The surface covered here is a mixed one: a strand edge carrying alternating greasy and charged side chains, a short stretch at the start of a helix with small polar groups, and a second helix that adds a basic, partly greasy patch. Lysines and an arginine dominate the charge, with one acid near the edge. The target is a DUF1805 domain-containing protein from an unclassified Candidatus Omnitrophota, and the binder is an antibody Fv. All structures and binding effects below are calculated; nobody has measured them.

Target: MVLEHKMLKVGSKTVEAICFKIGAKNLIAIRGRRGYVMCGYLDIKTADKFNEAAVIVSGVSTISGMIKGRVFNLSSEAKKLGIYKNQPIRDVLKIIA

Starting antibody, heavy chain (HC) and light chain (LC): VH: EVQLQQSGAELVKPGASVKLSCTASGFSDGLHQTHWVKQRPEKGLEWIGRIDTLFDEIKYDPKFQDKATITADTSSNTAYLQLSSLTSEDTAVYYCAGEKNFHLAYWGQGTTLTVSS VL: DIQMTQSPASLSASVGETVTITCRASGNIDNELAWYQQKQGKSPQLLVYNANNLADGVPSRFSGSGSGTQYSLKINSLQPEDFGSYYCQHSKDFPWTFGGGTKLEIK

The two are predicted to dock like this:
């Protein structure tokens, strides 16, 4: 299947994840109520332009790999939520859920 | 193509313990949330518990808290259900089930456990 | 803990009839409810998720409905392959309890 779609419980809340085989790399994103995590295709300058709480994880090829990863870069709105570089994505998901 | 393959039937004596297994295959990213379900004919389906290997969380129905221990080995995509201090009330078919979007989309074939003296 | 009360416990019907099975939750489950079919000697199979969405491959004669604490599974124009047991399950909070089941038998 070209597209994987998964819902995940984070405590009592939910995040939504996709993995799309778009080309040489997979397009991967996990969104929550307060922000989102995305693979390296995301441009942080664009996220800042739209005042979005956005987090990048680089070098991942699966949804589980993203969840096990760490923050590579993040938007200004994500920093306001207390998110920081090298933070475990599992903790980010608790914040944005 | 996705499959949950459960271990074979067990015949055990009261007071013993048993460990049942459930191996996932065909999932592109693995199966990360596995549930265990007990079925006796007169009681229908009973939810035992769930293991989530992405968030390292295990939850049990309270009535199974002291009976069941759920574990997993992510390297082999295998979940386990250990049942202790077996009695005749533990005689049942035990299913493993794989979660998708908060429902049990994938089911193993079931393992029959018979507890008999 | 949220309890699921499923009714009826058993039901006899003829091919071509329409039947309805109900589940009542002891607290609001916000449509986090699934229905499963289990044929004699087989594993359960998902029929409906999120109260009203049919799982892939499920015939359109099945439909789920409801909200809050009251949910139903309707089977229009029963076919021979529809006889078996049906279970609801909520996924609102742990434990994810099942209803007591409904055995649907051919009359």
């Amino acid at each position: 299947m070209v597209l994987e779609h998964k819902m995940l419980k984070v405590g009592s809340k939910t995040v939504e994840a996709i993995c799309f085989k778009i080309g040489a790399k997979n397009l991967i994103a996990i969104r929550g109520r307060r922000g989102y995590v995305m693979c390296g295709y995301l441009d942080i300058k664009t996220a800042d332009k739209f005042n979005e709480a956005a987090v990048i994880v680089s070098g991942v090829s699966t949804i589980s790999g993203m969840i096990k990863g760490r923050v590579f870069n993040l938007s200004s709105e994500a920093k306001k939520l207390g998110i920081y570089k090298n933070q475990p994505i599992r903790d980010v998901l608790k914040i944005i859920a | 193509e996705v499959q949950l393959q459960q271990s074979g039937a067990e015949l055990v004596k009261p007071g013993a313990s048993v460990k049942l297994s459930c191996t996932a295959s065909g999932f592109s990213d693995g199966l990360h949330q596995t549930h265990w379900v007990k079925q006796r004919p007169e009681k229908g389906l009973e939810w035992i518990g769930r293991i989530d290997t992405l968030f390292d969380e295990i939850k049990y129905d309270p009535k199974f808290q002291d009976k069941a221990t759920i574990t997993a080995d992510t390297s082999s995509n295998t979940a386990y259900l250990q049942l202790s201090s077996l009695t005749s009330e533990d005689t049942a078919v035990y299913y493993c089930a794989g979660e998708k979007n908060f429902h049990l989309a994938y089911w193993g074939q079931g393992t029959t456990l018979t507890v008999s003296s | 803990d949220i309890q699921m009360t499923q009714s009826p416990a058993s039901l006899s019907a003829s091919v071509g009839e329409t039947v309805t099975i109900t589940c009542r939750a002891s607290g609001n489950i916000d449509n986090e409810l699934a229905w499963y079919q289990q044929k004699q000697g087989k594993s359960p199979q998902l029929l409906v998720y999120n109260a009203n969405n049919l799982a892939d491959g499920v015939p359109s004669r099945f439909s789920g409905s409801g909200s809050g604490t009251q949910y139903s599974l309707k089977i229009n124009s029963l076919q021979p392959e529809d006889f078996g047991s049906y279970y609801c399950q909520h996924s609102k909070d742990f434990p994810w309890t099942f209803g007591g089941g409904t055995k649907l038998e051919i009359k």

Numbering runs sequentially along each chain. On the target, the strand is Glu4 to Val10 plus Thr14, the polar stretch is Thr62 and Ser64 leading to Ile67 and Lys68, and the second helix offers Arg90, Leu93 and Lys94. HC loops cover most of this, while LC Glu32 reaches Lys9.

## Candidate 1: HC 29 and LC 32

The mutations are HC p.Asp29Glu + LC p.Glu32Lys. HC Asp29, in CDR-H1, hydrogen-bonds to target Thr62 and Ser64, though it sits near the like-charged Glu4. LC Glu32, in CDR-L1, forms a salt bridge with target Lys9.

With HC p.Asp29Glu + LC p.Glu32Lys, the predicted hold of the binder on the target loosens. The starting antibody remains the best design so far. Neither new side chain is placed reliably by the model. A likely factor is charge: a lysine facing Lys9 would repel it. The pair can't be separated, though.

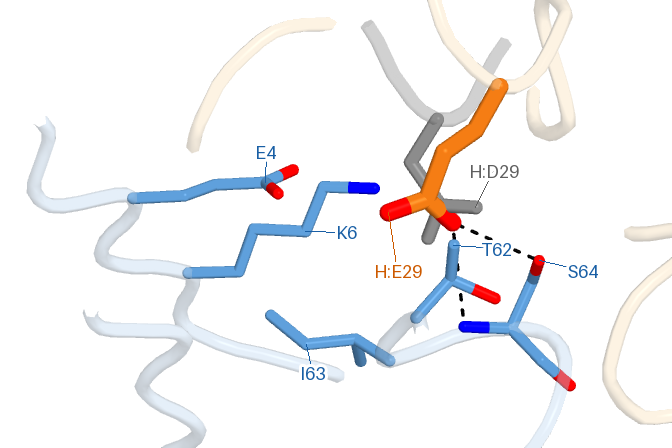
HC p.Asp29Glu near target Glu4, Lys6, Thr62, Ile63 and Ser64, with the old side chain in gray, the new one in orange and the target in blue. Throughout, dashed lines are the polar contacts of just the one model drawn; the text counts only contacts that most of the models share.

## Candidate 2: HC 32 and HC 54

The mutations are HC p.His32Tyr + HC p.Leu54Ser. HC His32 (CDR-H1) rests against target Ser64. HC Leu54 (CDR-H2) packs against Ser64 and Ile67, and its backbone hydrogen-bonds to Arg90.

Record for HC p.His32Tyr + HC p.Leu54Ser. Predicted outcome: large loss of affinity. The best design so far is unchanged. No dependable position emerges for either new residue. Serine is small and polar, so it probably can't replace leucine's greasy contact with Ile67; the tyrosine's share is unknown.

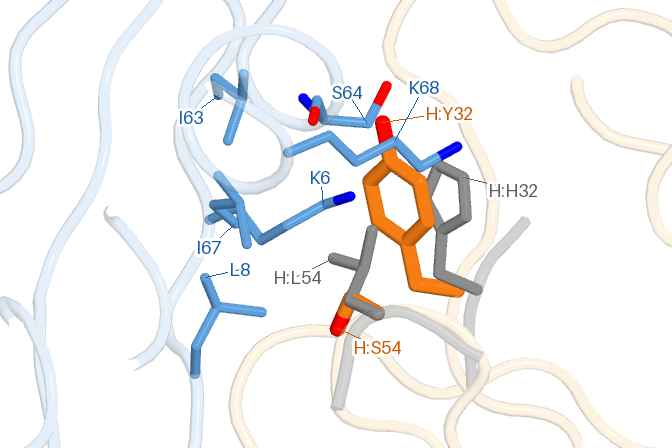
HC p.Leu54Ser and HC p.His32Tyr laid onto the earlier design's pose, near target Lys6, Leu8, Ile63, Ser64, Ile67 and Lys68.

## Candidate 3: HC 54 and HC 102

The mutations are HC p.Leu54Trp + HC p.Phe102Tyr. HC Leu54 has the contacts just described. HC Phe102, in CDR-H3, packs along the strand against target Met7, Leu8 and Lys9, and also touches Thr14.

HC p.Leu54Trp + HC p.Phe102Tyr — predicted call: much worse. This one is dropped. The model can't settle either side chain. Tryptophan is far bulkier than leucine and may not fit in the same space, but the tyrosine could be contributing too.

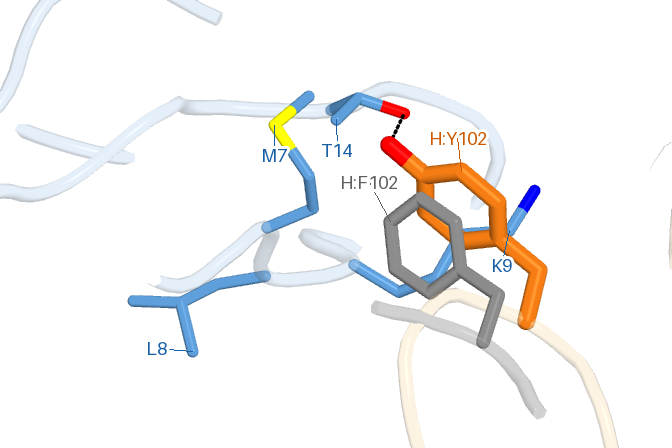
HC p.Phe102Tyr near target Met7, Leu8, Lys9 and Thr14.

## Candidate 4: HC 28 and HC 54

The mutations are HC p.Ser28Trp + HC p.Leu54Arg. HC Ser28 (CDR-H1) only grazes target Glu4, while HC Leu54 still sits on Ser64 and Ile67.

Summary line: HC p.Ser28Trp + HC p.Leu54Arg and predicted binding to the target. Direction: downward, by a wide margin. The best design so far stands. Again there is no trustworthy placement for the new residues. An arginine at 54 would bring positive charge towards Arg90 and Lys68, a plausible problem, with the tryptophan's effect unresolved.

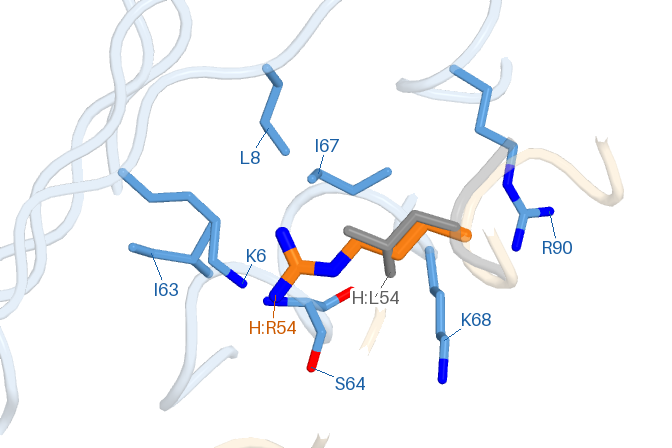
HC p.Leu54Arg laid onto the earlier design's pose, near target Lys6, Leu8, Ile63, Ser64, Ile67, Lys68 and Arg90.

## Candidate 5: HC 101 and HC 102

The mutations are HC p.Asn101Asp + HC p.Phe102Ile, neighbors in CDR-H3. HC Asn101 packs on target Met7, and its side chain hydrogen-bonds to that residue's backbone. HC Phe102 covers Met7, Leu8, Lys9 and Thr14.

With HC p.Asn101Asp + HC p.Phe102Ile, the predicted hold of the binder on the target tightens, and this becomes the best design so far. HC Asp101 keeps the bond to Met7's backbone and now packs on Lys6, where opposite charges may help. HC Ile102 touches the same four residues as phenylalanine did. Elsewhere, HC Leu54 reaches Lys68, HC Phe55 reaches Arg90, and the backbone of LC Ser91 hydrogen-bonds to Lys9. The two mutations share the credit.

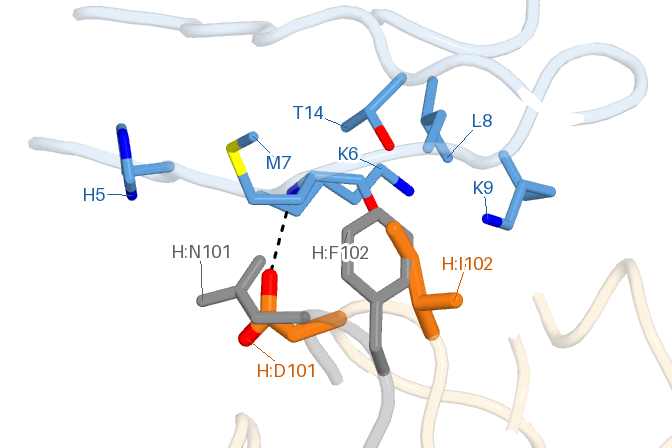
HC p.Phe102Ile and HC p.Asn101Asp near target His5, Lys6, Met7, Leu8, Lys9 and Thr14.

## Candidate 6: HC 29 and HC 50

The mutations are HC p.Asp29Leu + HC p.Arg50Met. HC Asp29 hydrogen-bonds to target Thr62 and Ser64, including Ser64's backbone. HC Arg50 (CDR-H2) makes only a marginal contact with Lys9.

Record for HC p.Asp29Leu + HC p.Arg50Met. Predicted outcome: large loss of affinity. The best design so far is kept. Neither replacement gets a firm position. Leucine's side chain can't hydrogen-bond, so the polar contacts at Thr62 and Ser64 are probably lost, though the methionine may matter as well.

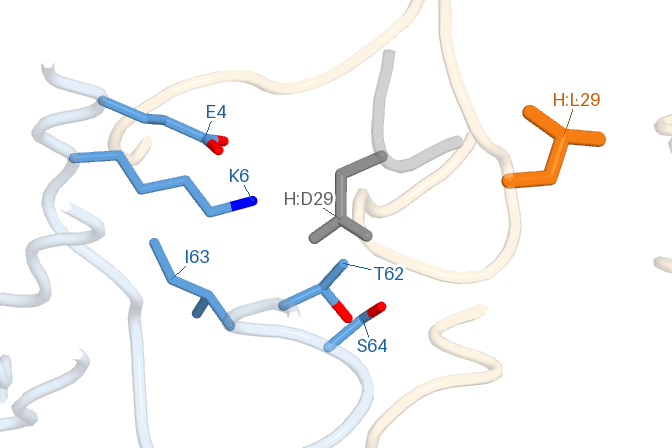
HC p.Asp29Leu laid onto the earlier design's pose, near target Glu4, Lys6, Thr62, Ile63 and Ser64.

## Candidate 7: HC 28 and HC 101

The mutations are HC p.Ser28Asp + HC p.Asp101Gln. HC Ser28 has no lasting contact with the target. HC Asp101 packs on target Lys6 and bonds to the backbone of Met7.

HC p.Ser28Asp + HC p.Asp101Gln — predicted call: worse. It isn't carried forward. Oddly, HC Gln101 looks well connected: it hydrogen-bonds to the backbones of His5 and Met7 and packs on Lys6 and Met7. HC Asp28 only brushes Met1. The contacts don't explain the loss.

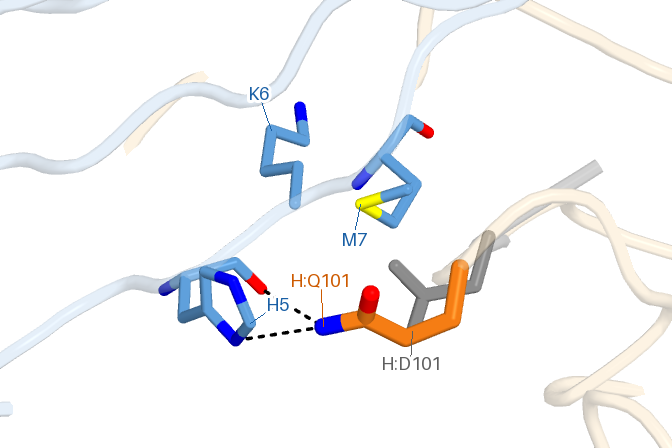
HC p.Asp101Gln near target His5, Lys6 and Met7.

## Candidate 8: HC 101

The mutation is HC p.Asp101Gly, on its own. The aspartate it replaces packs on target Lys6 and hydrogen-bonds to Met7's backbone.

Summary line: HC p.Asp101Gly and predicted binding to the target. Direction: none, or too small to call. The best design so far stays in place. Glycine has no side chain to make the old bond and retains only slight contact with Lys6 and Met7; HC Ile102 also lets go of Leu8. The aspartate's visible contacts therefore seem to be worth little overall.

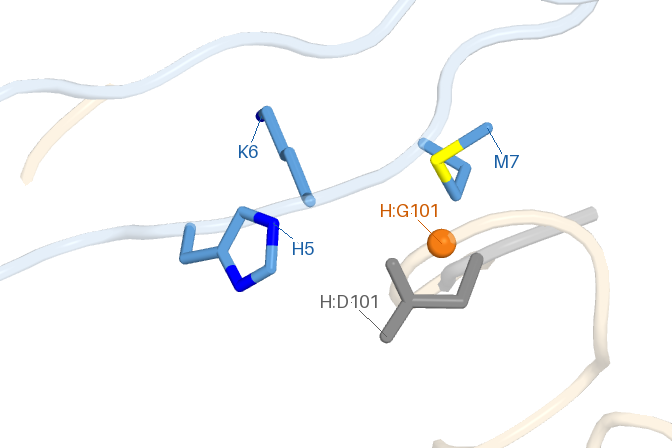
HC p.Asp101Gly near target His5, Lys6 and Met7.

## Candidate 9: HC 29 and HC 101

The mutations are HC p.Asp29Ile + HC p.Asp101Trp. HC Asp29 holds target Thr62 and Ser64 through hydrogen bonds, and HC Asp101 works at Lys6 and Met7.

With HC p.Asp29Ile + HC p.Asp101Trp, the predicted hold of the binder on the target loosens badly. The best design so far doesn't change. The model is unsure where either new side chain goes. Isoleucine, like leucine, has no side-chain group to hydrogen-bond with, which probably hurts; the large tryptophan may add its own trouble.

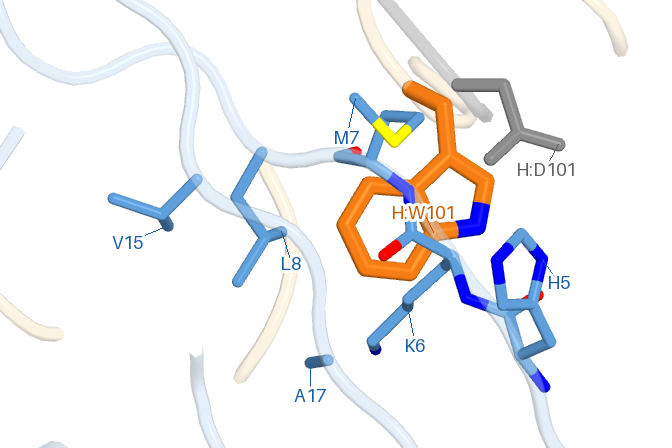
HC p.Asp101Trp laid onto the earlier design's pose, near target His5, Lys6, Met7, Leu8, Val15 and Ala17.

## Candidate 10: HC 55

The mutation is HC p.Phe55Trp, in CDR-H2. HC Phe55 packs against target Val10, Ile67, Arg90 and Leu93, bridging the strand and both helices.

Record for HC p.Phe55Trp. Predicted outcome: loss of affinity. Phenylalanine stays in the best design so far. HC Trp55 packs on exactly the same four residues, so the list of contacts doesn't account for the drop. Its larger ring system may simply fit less comfortably.

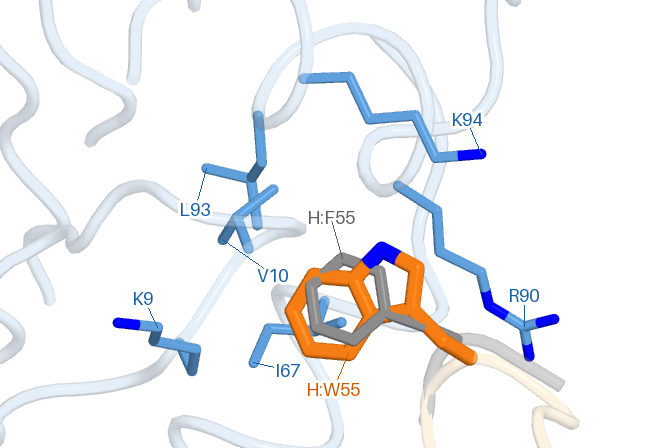
HC p.Phe55Trp near target Lys9, Val10, Ile67, Arg90, Leu93 and Lys94.

## Candidate 11: HC 55 and HC 56

The mutations are HC p.Phe55Trp + HC p.Asp56Gln. HC Phe55 has the packing described above, and its neighbor HC Asp56 forms a salt bridge with target Arg90.

HC p.Phe55Trp + HC p.Asp56Gln — predicted call: worse. The best design so far holds. The tryptophan again covers Val10, Ile67, Arg90 and Leu93. Glutamine is uncharged and can't form the salt bridge, and it has no lasting contact. Since the tryptophan alone is also predicted to be worse, the glutamine's own effect stays unclear.

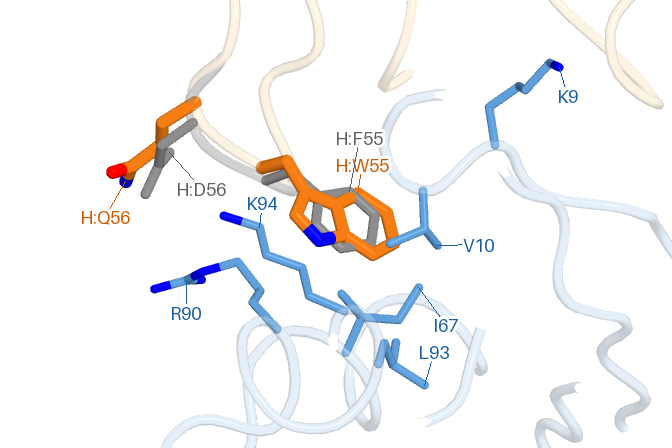
HC p.Phe55Trp and HC p.Asp56Gln near target Lys9, Val10, Ile67, Arg90, Leu93 and Lys94.

## Candidate 12: HC 99 and LC 93

The mutations are HC p.Glu99Ala + LC p.Asp93Ala. HC Glu99 (CDR-H3) lies at the fringe of target Lys9, and LC Asp93 (CDR-L3) at the fringe of Ser12.

Summary line: HC p.Glu99Ala + LC p.Asp93Ala and predicted binding to the target. Direction: downward, and strongly. Both acids remain in the best design so far. Neither alanine is confidently placed. Removing two negative charges beside a lysine-rich surface could weaken the attraction, but the light original contacts don't by themselves explain so large a drop.

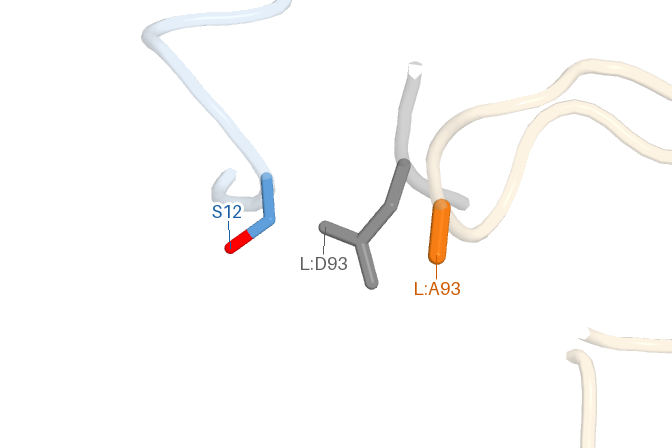
LC p.Asp93Ala near target Ser12.

## Candidate 13: HC 55 and LC 91

The mutations are HC p.Phe55Tyr + LC p.Ser91Ile. HC Phe55 packs on target Val10, Ile67, Arg90 and Leu93. LC Ser91, in CDR-L3, hydrogen-bonds to Lys9 through its backbone.

With HC p.Phe55Tyr + LC p.Ser91Ile, the predicted hold of the binder on the target loosens. The best design so far is retained. HC Tyr55 bonds to Arg90's backbone and packs on Val10, Arg90 and Lys94, but no longer on Ile67 or Leu93. LC Ile91 keeps its backbone bond, while neighboring LC Lys92 loses one to Lys9. HC Asp29 gains a salt bridge with Lys6, and HC Asp101 shifts from Lys6 to Met7. Less greasy packing at 55 is a plausible cause, not an isolated one.

## Candidate 14: HC 101 and LC 94

The mutations are HC p.Asp101Gly + LC p.Phe94Asn. HC Asp101 touches target Lys6 and Met7 as before. LC Phe94, in CDR-L3, has no lasting contact with the target.

Record for HC p.Asp101Gly + LC p.Phe94Asn. Predicted outcome: gain of affinity. This pair becomes the best design so far. HC Gly101 makes only faint contact with Lys6 and Met7, and LC Asn94 makes none that lasts. As the glycine alone was predicted to be neutral, the asparagine, or its combination with glycine, probably matters. The contacts don't show how.

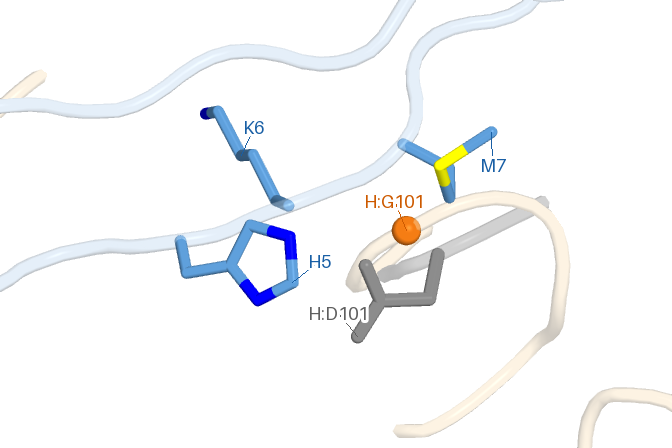
HC p.Asp101Gly near target His5, Lys6 and Met7.

## Candidate 15: HC 29 and HC 55

The mutations are HC p.Asp29Ser + HC p.Phe55Ile. HC Asp29 hydrogen-bonds to target Thr62 and Ser64, and HC Phe55 packs on Val10, Ile67, Arg90 and Leu93.

HC p.Asp29Ser + HC p.Phe55Ile — predicted call: much worse. Both originals stay in the best design so far. Neither new side chain has a reliable position. Isoleucine is smaller than phenylalanine and not aromatic, so it probably covers less of the greasy patch, while serine is shorter than aspartate and uncharged. Either could be to blame.

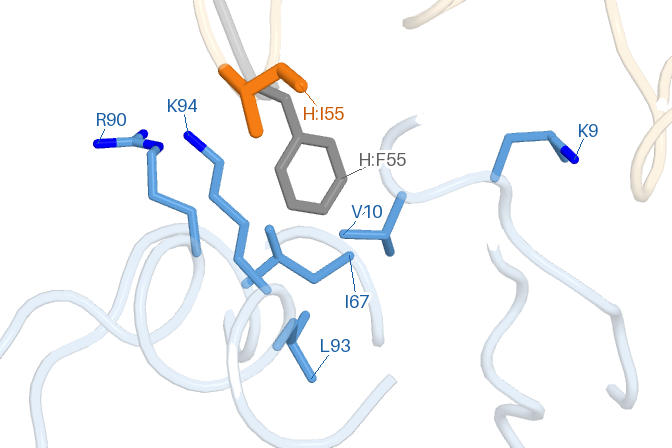
HC p.Phe55Ile laid onto the earlier design's pose, near target Lys9, Val10, Ile67, Arg90, Leu93 and Lys94.

## Candidate 16: HC 101 and LC 32

The mutations are HC p.Gly101Asn + LC p.Glu32Lys. HC Gly101 scarcely contacts target Lys6 and Met7, and LC Glu32 forms its salt bridge with Lys9.

Summary line: HC p.Gly101Asn + LC p.Glu32Lys and predicted binding to the target. Direction: none worth calling. The best design so far carries on as it was. HC Asn101 packs on Lys6 and bonds to Met7's backbone, while LC Lys32 merely skims Lys9 and Thr14. A gain at one site may offset the lost salt bridge at the other, but the pair can't show that.

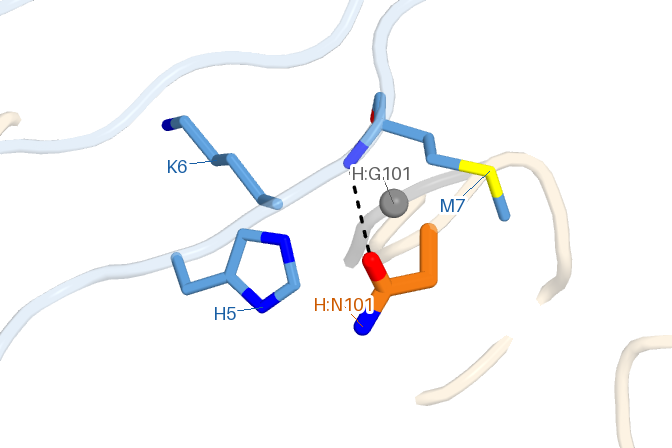
HC p.Gly101Asn near target His5, Lys6 and Met7.

## Candidate 17: LC 91

The mutation is LC p.Ser91Asp, alone. LC Ser91 hydrogen-bonds to target Lys9 through its backbone.

With LC p.Ser91Asp, the predicted hold of the binder on the target loosens by a large step. Serine stays in the best design so far. An acid near Lys9 might sound attractive on charge alone, yet the model finds no dependable position for it. The contacts offer no clear reason for the loss.

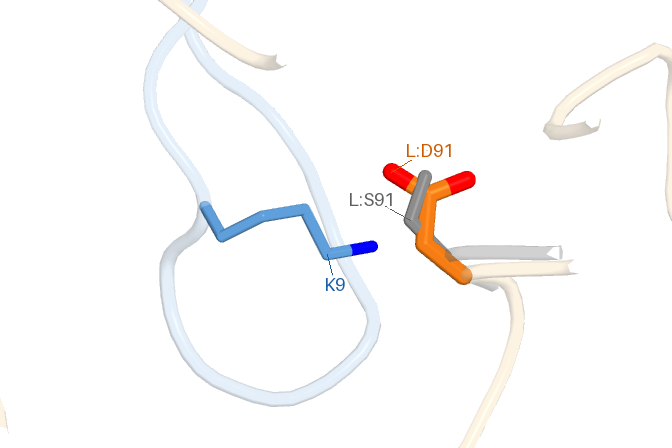
LC p.Ser91Asp laid onto the earlier design's pose, near target Lys9.

## Candidate 18: HC 100

The mutation is HC p.Lys100Tyr, in CDR-H3. HC Lys100 has no lasting contact with the target.

Record for HC p.Lys100Tyr. Predicted outcome: gain of affinity. It becomes the best design so far. HC Tyr100 packs on target Lys6. Swapping a positive charge for an aromatic ring beside a lysine probably removes some repulsion and adds contact, and here a single mutation accounts for the whole change.

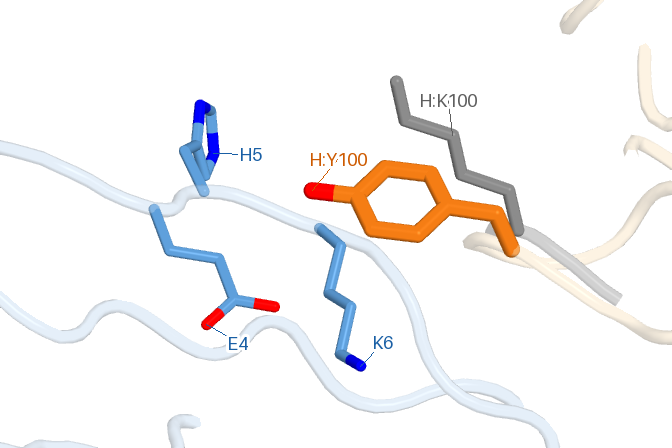
HC p.Lys100Tyr near target Glu4, His5 and Lys6.

## Where it ends up

The overall best is candidate 18, predicted to bind far better than the starting antibody. It carries HC p.Asn101Gly, HC p.Phe102Ile, HC p.Lys100Tyr and LC p.Phe94Asn.

Final design: VH: EVQLQQSGAELVKPGASVKLSCTASGFSDGLHQTHWVKQRPEKGLEWIGRIDTLFDEIKYDPKFQDKATITADTSSNTAYLQLSSLTSEDTAVYYCAGEYGIHLAYWGQGTTLTVSS VL: DIQMTQSPASLSASVGETVTITCRASGNIDNELAWYQQKQGKSPQLLVYNANNLADGVPSRFSGSGSGTQYSLKINSLQPEDFGSYYCQHSKDNPWTFGGGTKLEIK

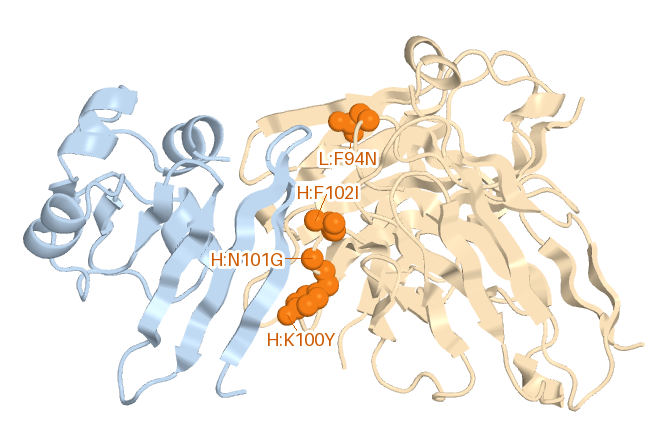
The whole final complex, with the target in pale blue, the binder in pale orange and the side chains that differ from the start as orange spheres.

## What this target wants from a binder

At Thr62 and Ser64, the predictions favor a short acid, HC Asp29. Glutamate, leucine, isoleucine and serine all came out worse there, though always alongside a second mutation.

Across Ile67, Leu93 and Val10, they favor greasy side chains of the right size: HC Leu54 and HC Phe55. Serine, tryptophan and arginine all fared badly at 54, again only in pairs. At 55, tryptophan is predicted to be worse even alone, and tyrosine and isoleucine did no better in company.

Along the strand, HC Ile102 suits Met7, Leu8 and Lys9, though its gain came together with a change at 101. Position 101 itself tolerates glycine, and the predictions give no reason to put bulk there. HC Tyr100 against Lys6 is the best-supported improvement, since it was tested alone.

Around Lys9, keep LC Ser91, whose backbone makes the contact, and keep the nearby acids HC Glu99 and LC Asp93, which were only removed together. LC Glu32 has a sensible salt bridge, but the evidence for needing it is mixed. LC Asn94 appears helpful for reasons the contacts don't reveal.

What to avoid, as far as these predictions go, is losing the polar grip at Thr62 and Ser64, resizing the greasy contacts at 54 and 55, and assuming that an extra contact or an extra charge will automatically help.